Student: The target is fungal Septum-promoting GTP-binding protein 1.

Target sequence: MDTQHNQQHQQHQQHQQHQQHQQHQQHQQHQQHQQHNTHTHDSGIPEKNTVTLKVGLIGDAQVGKTSLMVKYVENCFDEIYTQTLGVNFMERTINIKNTEITFSIWDLGGEAEFTNMLPLVATDAVAVLFMFDLSRKSTLNSIKDWYRQARGFNRTAIPFLVGTKYDVFVELPDQEQEEITKQAKRYAHAMNAPLIFSSTSASINIQKIFKIVISKAFDLRLKIPEIVHVGEPILLYQDV

Starting binder: RFTLEQIREIEKELRKSHRNFRKQYAKLRKKLKKDRKSDDDVKKSLRKAIEAHREAHREFMKELMKRLR

Tutor: Every structure and outcome here comes from prediction, with no binding measured.

Student: What does Arg54Leu do to the binder?

Tutor: Arg54, in the second helix, hydrogen-bonds to the target's Ile80 backbone and touches its Tyr81. The mutant is a better predicted binder and becomes the parent sequence. Leu54 rests against target Thr82, while binder Tyr25 and Ile50 reach target Glu74 and Val70. A compact nonpolar side chain may fit more easily beside this target loop.

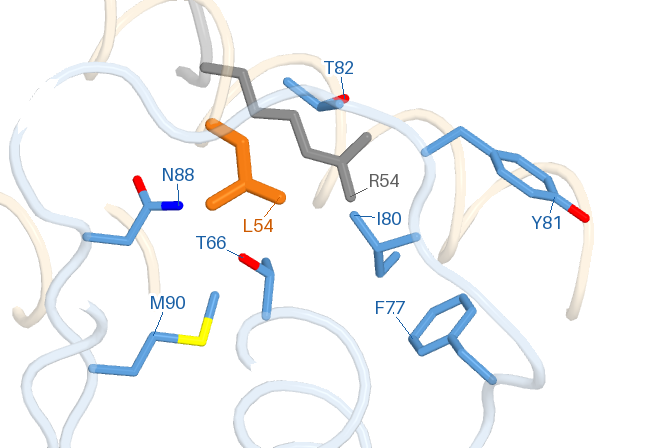
Arg54Leu near target Ile80, Tyr81 and Thr82, with the old side chain gray, the new one orange and target residues blue. In every panel, a dashed line is a polar contact in that particular model; the description keeps to bonds found in a majority of the models.

Student: And Arg19Trp + Tyr25Arg + Leu54Asp?

Tutor: Arg19 forms a salt bridge with target Glu91, Tyr25 touches target Glu74, and Leu54 meets target Thr82. The calculation disfavors this mutant. Trp19 hydrogen-bonds to Glu91 and Arg25 pairs with Glu74, but Asp54 has no lasting partner. Losing the leucine's nonpolar contact is one plausible cause.

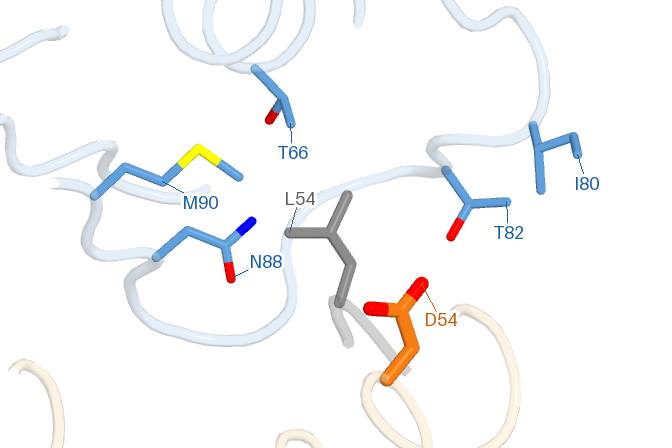
Leu54Asp with target Ile80, Thr82 and Asn88.

Student: What about Arg1Met + Met61Glu + Leu68Ser?

Tutor: Arg1 and Leu68 have no stable target contacts, while Met61, in the second helix, lies along target Leu85, Gly86 and Val87. This mutant is predicted to bind worse. Met1 reaches target Phe153, Ser68 touches target Asn116, and Glu61 keeps only Leu85, hydrogen-bonding to its backbone. A charge may be unwelcome on this nonpolar stretch, though the three effects cannot be separated.

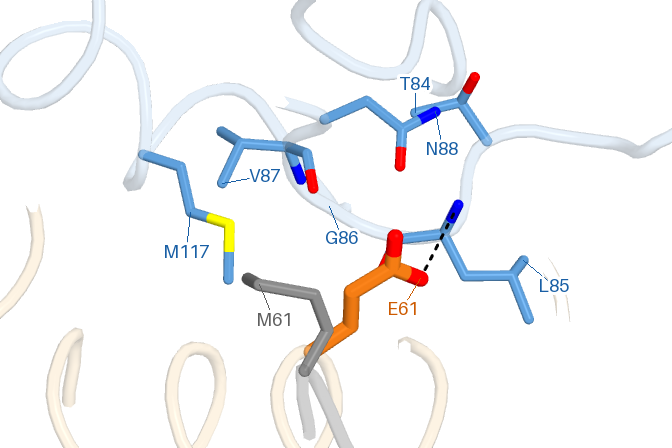
Met61Glu with target Leu85, Gly86 and Val87.

Student: How does Met61Ser fare alone?

Tutor: It replaces the same methionine along target residues 85 to 87, and predicted binding is essentially unchanged. Ser61 touches Gly86 and hydrogen-bonds to the Val87 backbone, which may offset the lost packing. The parent sequence stays.

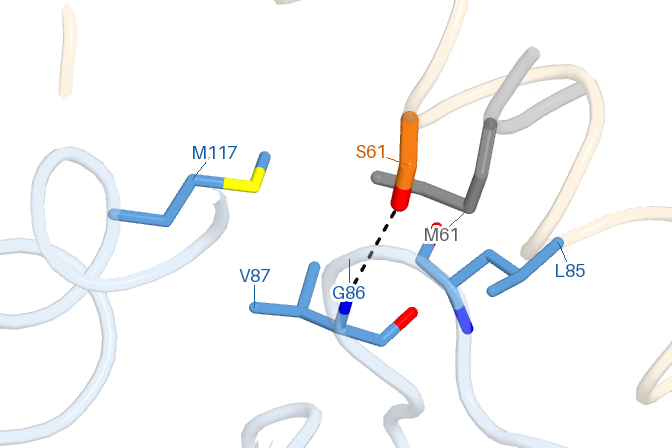
Met61Ser with target Leu85, Gly86 and Val87.

Student: What happens with Arg1Leu + Phe2Leu + Ile7Val?

Tutor: At the binder's N-terminus, Arg1 has no regular partner, Phe2 touches target Met117 and Pro119, and Ile7 touches target Leu120 and Thr123. The calculation rates the mutant about level with the parent sequence, which is kept. The binder shifts, placing Leu1 against target Asn116, Pro119 and Phe153, Leu2 against Leu120, and Val7 against Pro119 and Leu120. This patch seems to accept various nonpolar shapes.

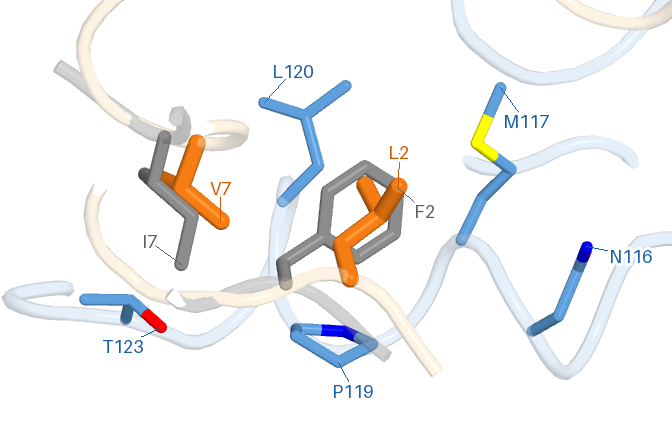
Phe2Leu and Ile7Val with target Met117, Pro119 and Leu120.

Student: And Glu11Gln + Arg15Phe + Leu54Glu?

Tutor: In the first helix, Glu11 pairs with target Lys54 and touches target Trp106. Arg15 pairs with target Glu91, hydrogen-bonds to target Ser104 and lies against target Phe89. The binder's Leu54 touches target Thr82. The mutant is a far poorer predicted binder, with no reliable placement from which to read contacts. Removing two salt bridges together could be responsible.

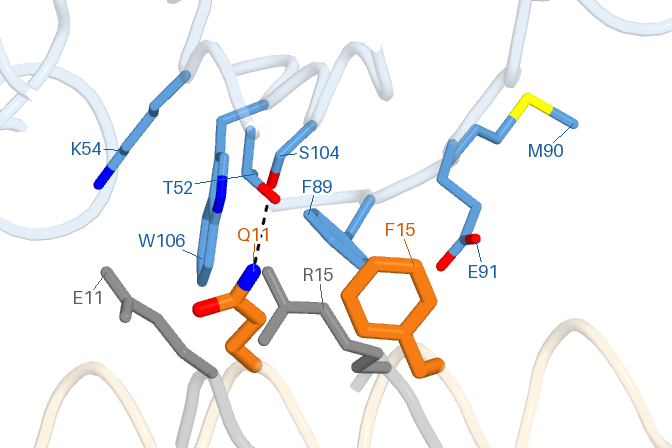
Arg15Phe and Glu11Gln with target Lys54, Phe89, Glu91 and Trp106.

Student: What does Glu11Gln do by itself?

Tutor: It removes the charge facing target Lys54, beside Trp106, with little change in shape. The calculation strongly disfavors it. Gln11 still touches Trp106 and hydrogen-bonds to the target's Leu120 backbone, but the binder moves, and its Arg15 loses target Glu91. The Lys54 salt bridge probably helps position the first helix.

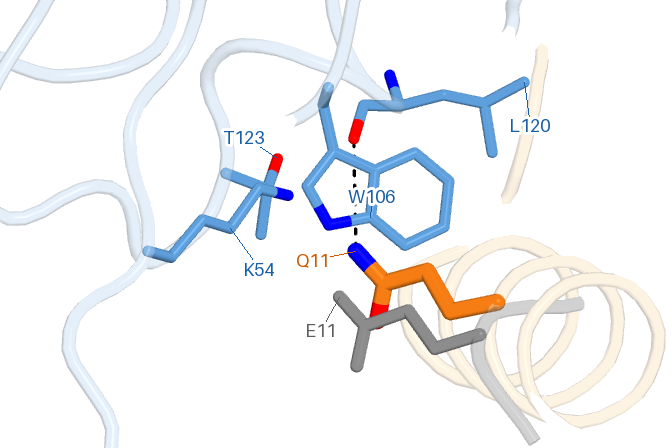
Glu11Gln with target Lys54, Trp106 and Leu120.

Student: What about Arg15Lys + Arg22Lys + Ile50Thr?

Tutor: Arg15 contacts target Phe89, Glu91 and Ser104, Arg22 pairs with target Glu74, and Ile50 touches target Val70 and Glu74. Predicted binding stays about the same, so the parent sequence remains. Lys15 lies against target Phe89 and Trp106, Lys22 keeps the salt bridge, and Thr50 meets target Ile80 and Tyr81. Arg15's polar contacts appear dispensable in this combination.

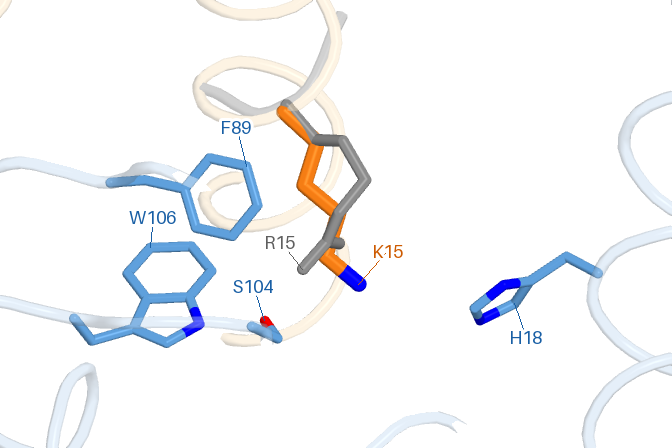
Arg15Lys near target Phe89, Ser104 and Trp106, with the old binder overlaid on the new pose.

Student: And His18Met + Ile50Thr + Arg58Glu?

Tutor: His18 spans target Phe89, Met90 and Glu91, hydrogen-bonding to the Glu91 backbone. Ile50 touches target Val70 and Glu74, while Arg58 touches target Leu85 and bonds to the target's Gln83 backbone. The mutant is predicted to bind worse. Met18 keeps Phe89 and Met90, Thr50 meets target Ile80, and Glu58 keeps Leu85. Both backbone hydrogen bonds vanish, a likelier cause than Thr50, which was tolerated in the previous mutant.

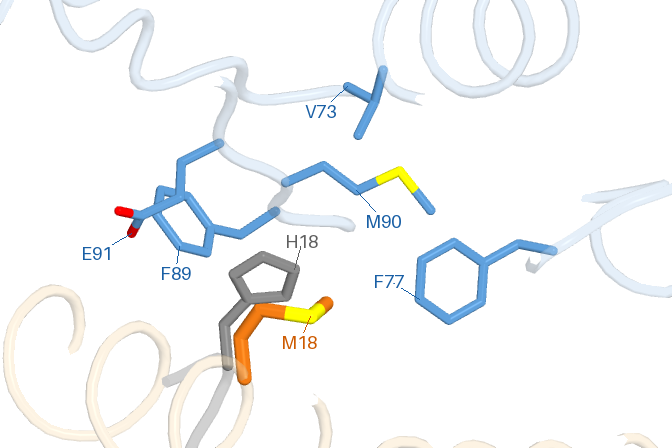
His18Met with target Phe89, Met90 and Glu91.

Student: How about His57Phe?

Tutor: His57, in the second helix, hydrogen-bonds to the target's Val87 backbone and touches its Asn88. The substitution gives a poorer predicted binder. Phe57 still meets Asn88 but cannot make the hydrogen bond, and binder His18 loses its bond to target Glu91. This exposed strand edge probably needs a polar partner.

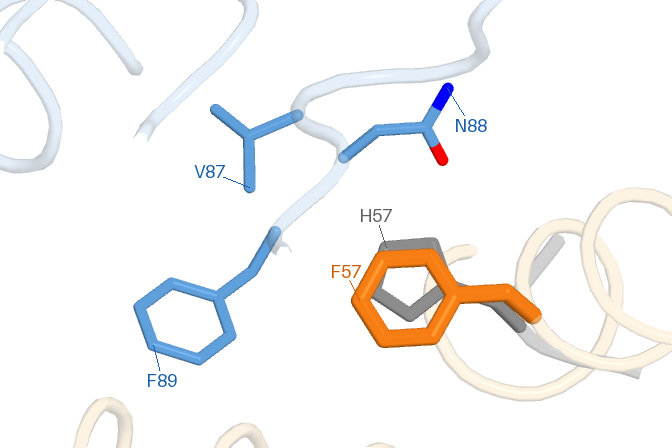
His57Phe with target Val87, Asn88 and Phe89.

Student: What comes of His57Asn + Lys62Arg + Leu68Phe?

Tutor: His57 contacts target Val87 and Asn88, Lys62 touches target Leu85, and Leu68 has no persistent partner. The calculation favors this mutant, making it the parent sequence. Asn57 hydrogen-bonds to both the Val87 backbone and Asn88, Arg62 lies against Leu85, and Phe68 stays free of steady contact. The amide's extra bond may help, but its share is not isolated.

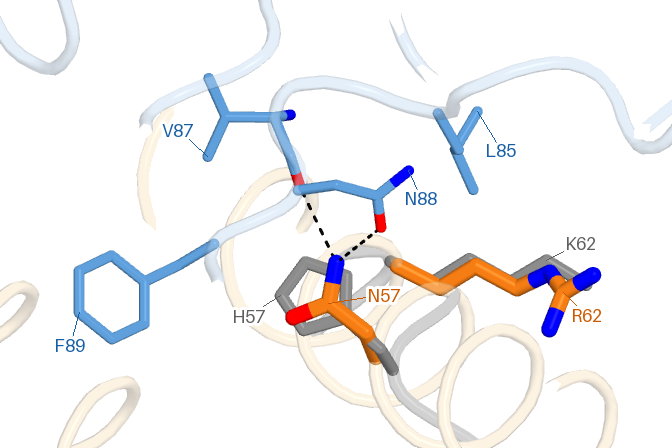
His57Asn and Lys62Arg with target Leu85, Val87 and Asn88.

Student: And Leu14Ala + Arg19Gln + Ile50Val?

Tutor: Leu14, in the first helix, sits against target Phe89 and Trp106. Arg19 pairs with target Glu91, and Ile50 touches target Val70 and Glu74. The mutant is predicted to bind much worse. Ala14 still meets both rings, Gln19 has no stable contact, and Val50 touches target Val70 and Phe77. Thinner coverage of the rings and the lost salt bridge may both contribute.

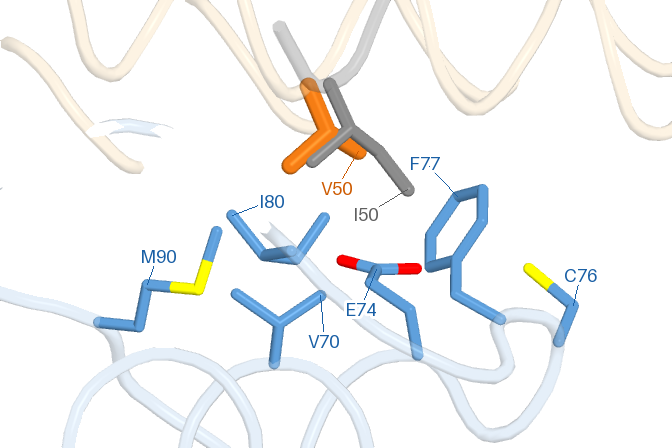
Ile50Val with target Val70, Glu74 and Phe77.

Student: What about Glu11Phe + Leu14Gln + Leu54Phe?

Tutor: Glu11 contacts target Lys54 and Trp106, and Leu14 covers target Phe89 and Trp106. In this parent sequence, binder Leu54 touches target Ile80. The result is a far poorer predicted binder, in a shifted position. Phe11 keeps only Trp106, and Gln14 just grazes target Leu85 and Phe89. Phe54 reaches target Thr66, Met69, Val70, Asn88 and Met90, but that broad contact apparently cannot make up for the first helix's losses.

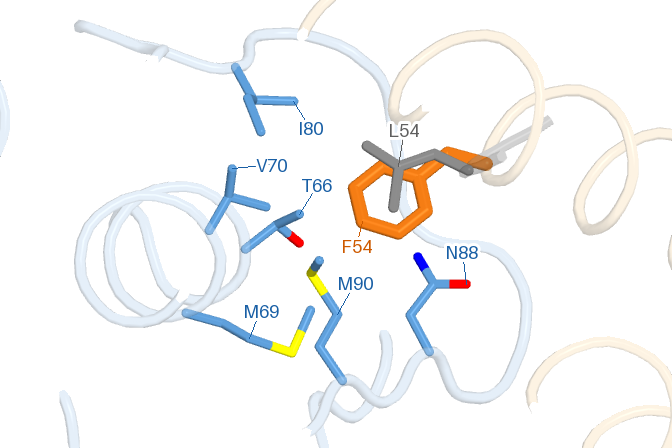
Leu54Phe with target Thr66, Met69, Val70, Asn88 and Met90.

Student: And Leu14Gly + Arg15Lys + Phe21His?

Tutor: Leu14 covers target Phe89 and Trp106, Arg15 contacts target Phe89, Glu91 and Ser104, and Phe21 only brushes target Glu74. The calculation heavily disfavors this mutant. Gly14 scarcely reaches Phe89, Lys15 keeps Phe89 alone, and His21 has no lasting partner. Since Lys15 was tolerated earlier, suspicion falls on glycine, which removes the nonpolar side chain and tends to weaken helices.

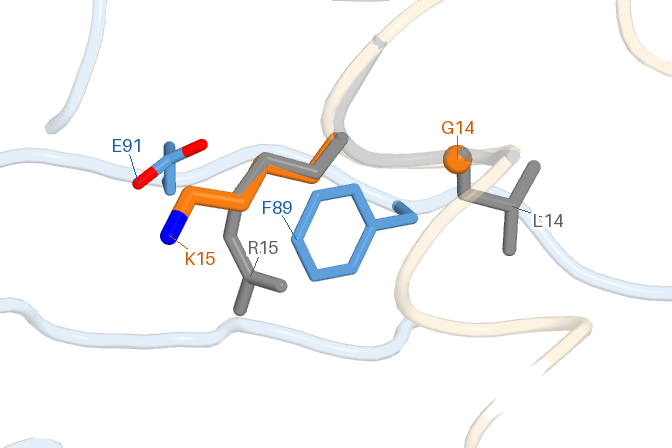
Arg15Lys and Leu14Gly near target Phe89 and Glu91, with the old binder overlaid on the new pose.

Student: What does Glu11Gln do in the present parent sequence?

Tutor: Glu11 still pairs with target Lys54 and touches target Trp106. The mutant is again predicted to bind worse, though less severely. Gln11 retains Trp106 without the salt bridge, and binder His18 loses its bond to the target's Glu91 backbone. The charge seems to matter in both backgrounds.

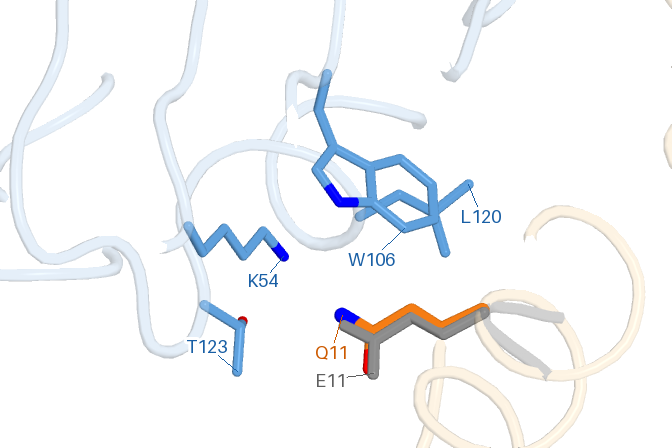
Glu11Gln with target Lys54 and Trp106.

Student: And Arg62Lys?

Tutor: Arg62 lies against target Leu85, and this restores the starting residue. The calculation disfavors the reversal. Lys62 also touches Leu85, so the contacts offer no explanation, but the result suggests that arginine contributed to the earlier triple mutant's gain.

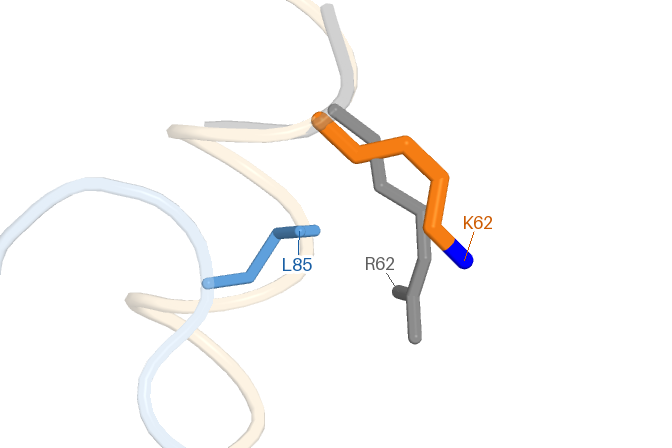
Arg62Lys with target Leu85.

Student: What about Glu11Leu + Leu54Val + Met65Leu?

Tutor: Glu11 contacts target Lys54 and Trp106, binder Leu54 touches target Ile80, and Met65 meets target Leu85, Phe114 and Met117. This mutant is predicted to bind far worse, and its position on the target is too uncertain to assign contacts. Losing Glu11's charge could explain much of this, leaving the other two substitutions unresolved.

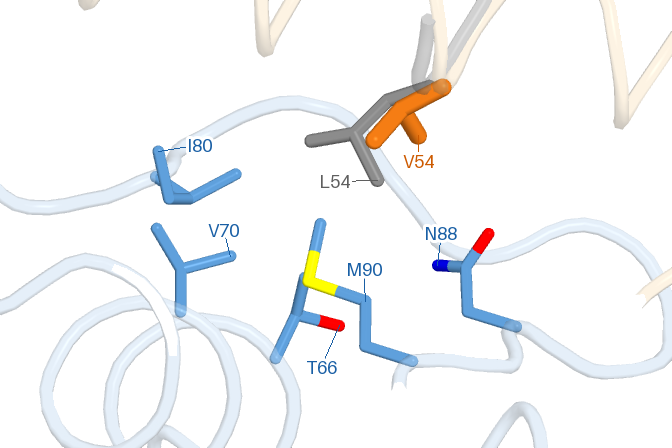
Leu54Val near target Val70, Ile80 and Asn88, with the mutant overlaid on the parent sequence's pose.

Student: Which design comes out best?

Tutor: The one carrying Arg54Leu + His57Asn + Lys62Arg + Leu68Phe. It is a far better predicted binder than the start, with a confidently modelled interface.

Final binder: RFTLEQIREIEKELRKSHRNFRKQYAKLRKKLKKDRKSDDDVKKSLRKAIEAHLEANREFMRELMKRFR

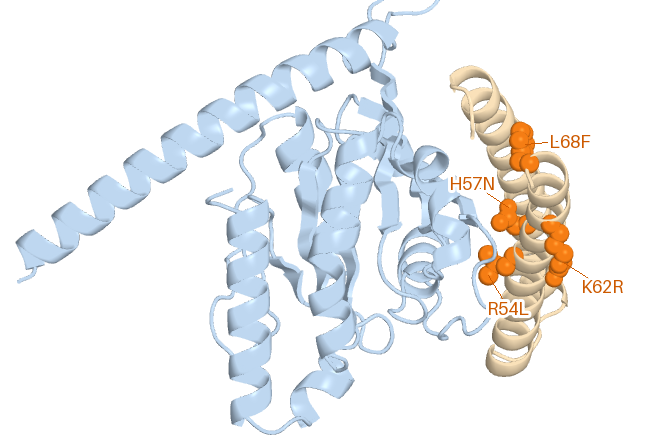
The final complex, with the target pale blue, the binder pale orange and side chains that differ from the start as orange spheres.

Student: So what does this target want from a binder?

Tutor: On the binder's first helix, the predictions most clearly favor a negative charge at 11, facing target Lys54. They also favor leucine at 14 against target Phe89 and Trp106, and hydrogen-bonding His18 with Arg19 at target Glu91, though that evidence comes from combined substitutions. Positions 15 and 22 seem to accept lysine or arginine, and positions 2 and 7 take various nonpolar residues near target Leu120.

On the second helix, they favor leucine over arginine at 54 beside target Ile80, a hydrogen-bond donor such as asparagine at 57 for the target's Val87 backbone, and arginine over lysine at 62 by target Leu85. Position 61 accepts methionine or serine.

The predictions argue against neutralizing Glu11 or putting phenylalanine at 57. More tentatively, they disfavor small or polar residues at 14 and acidic residues at 54, 58 or 61.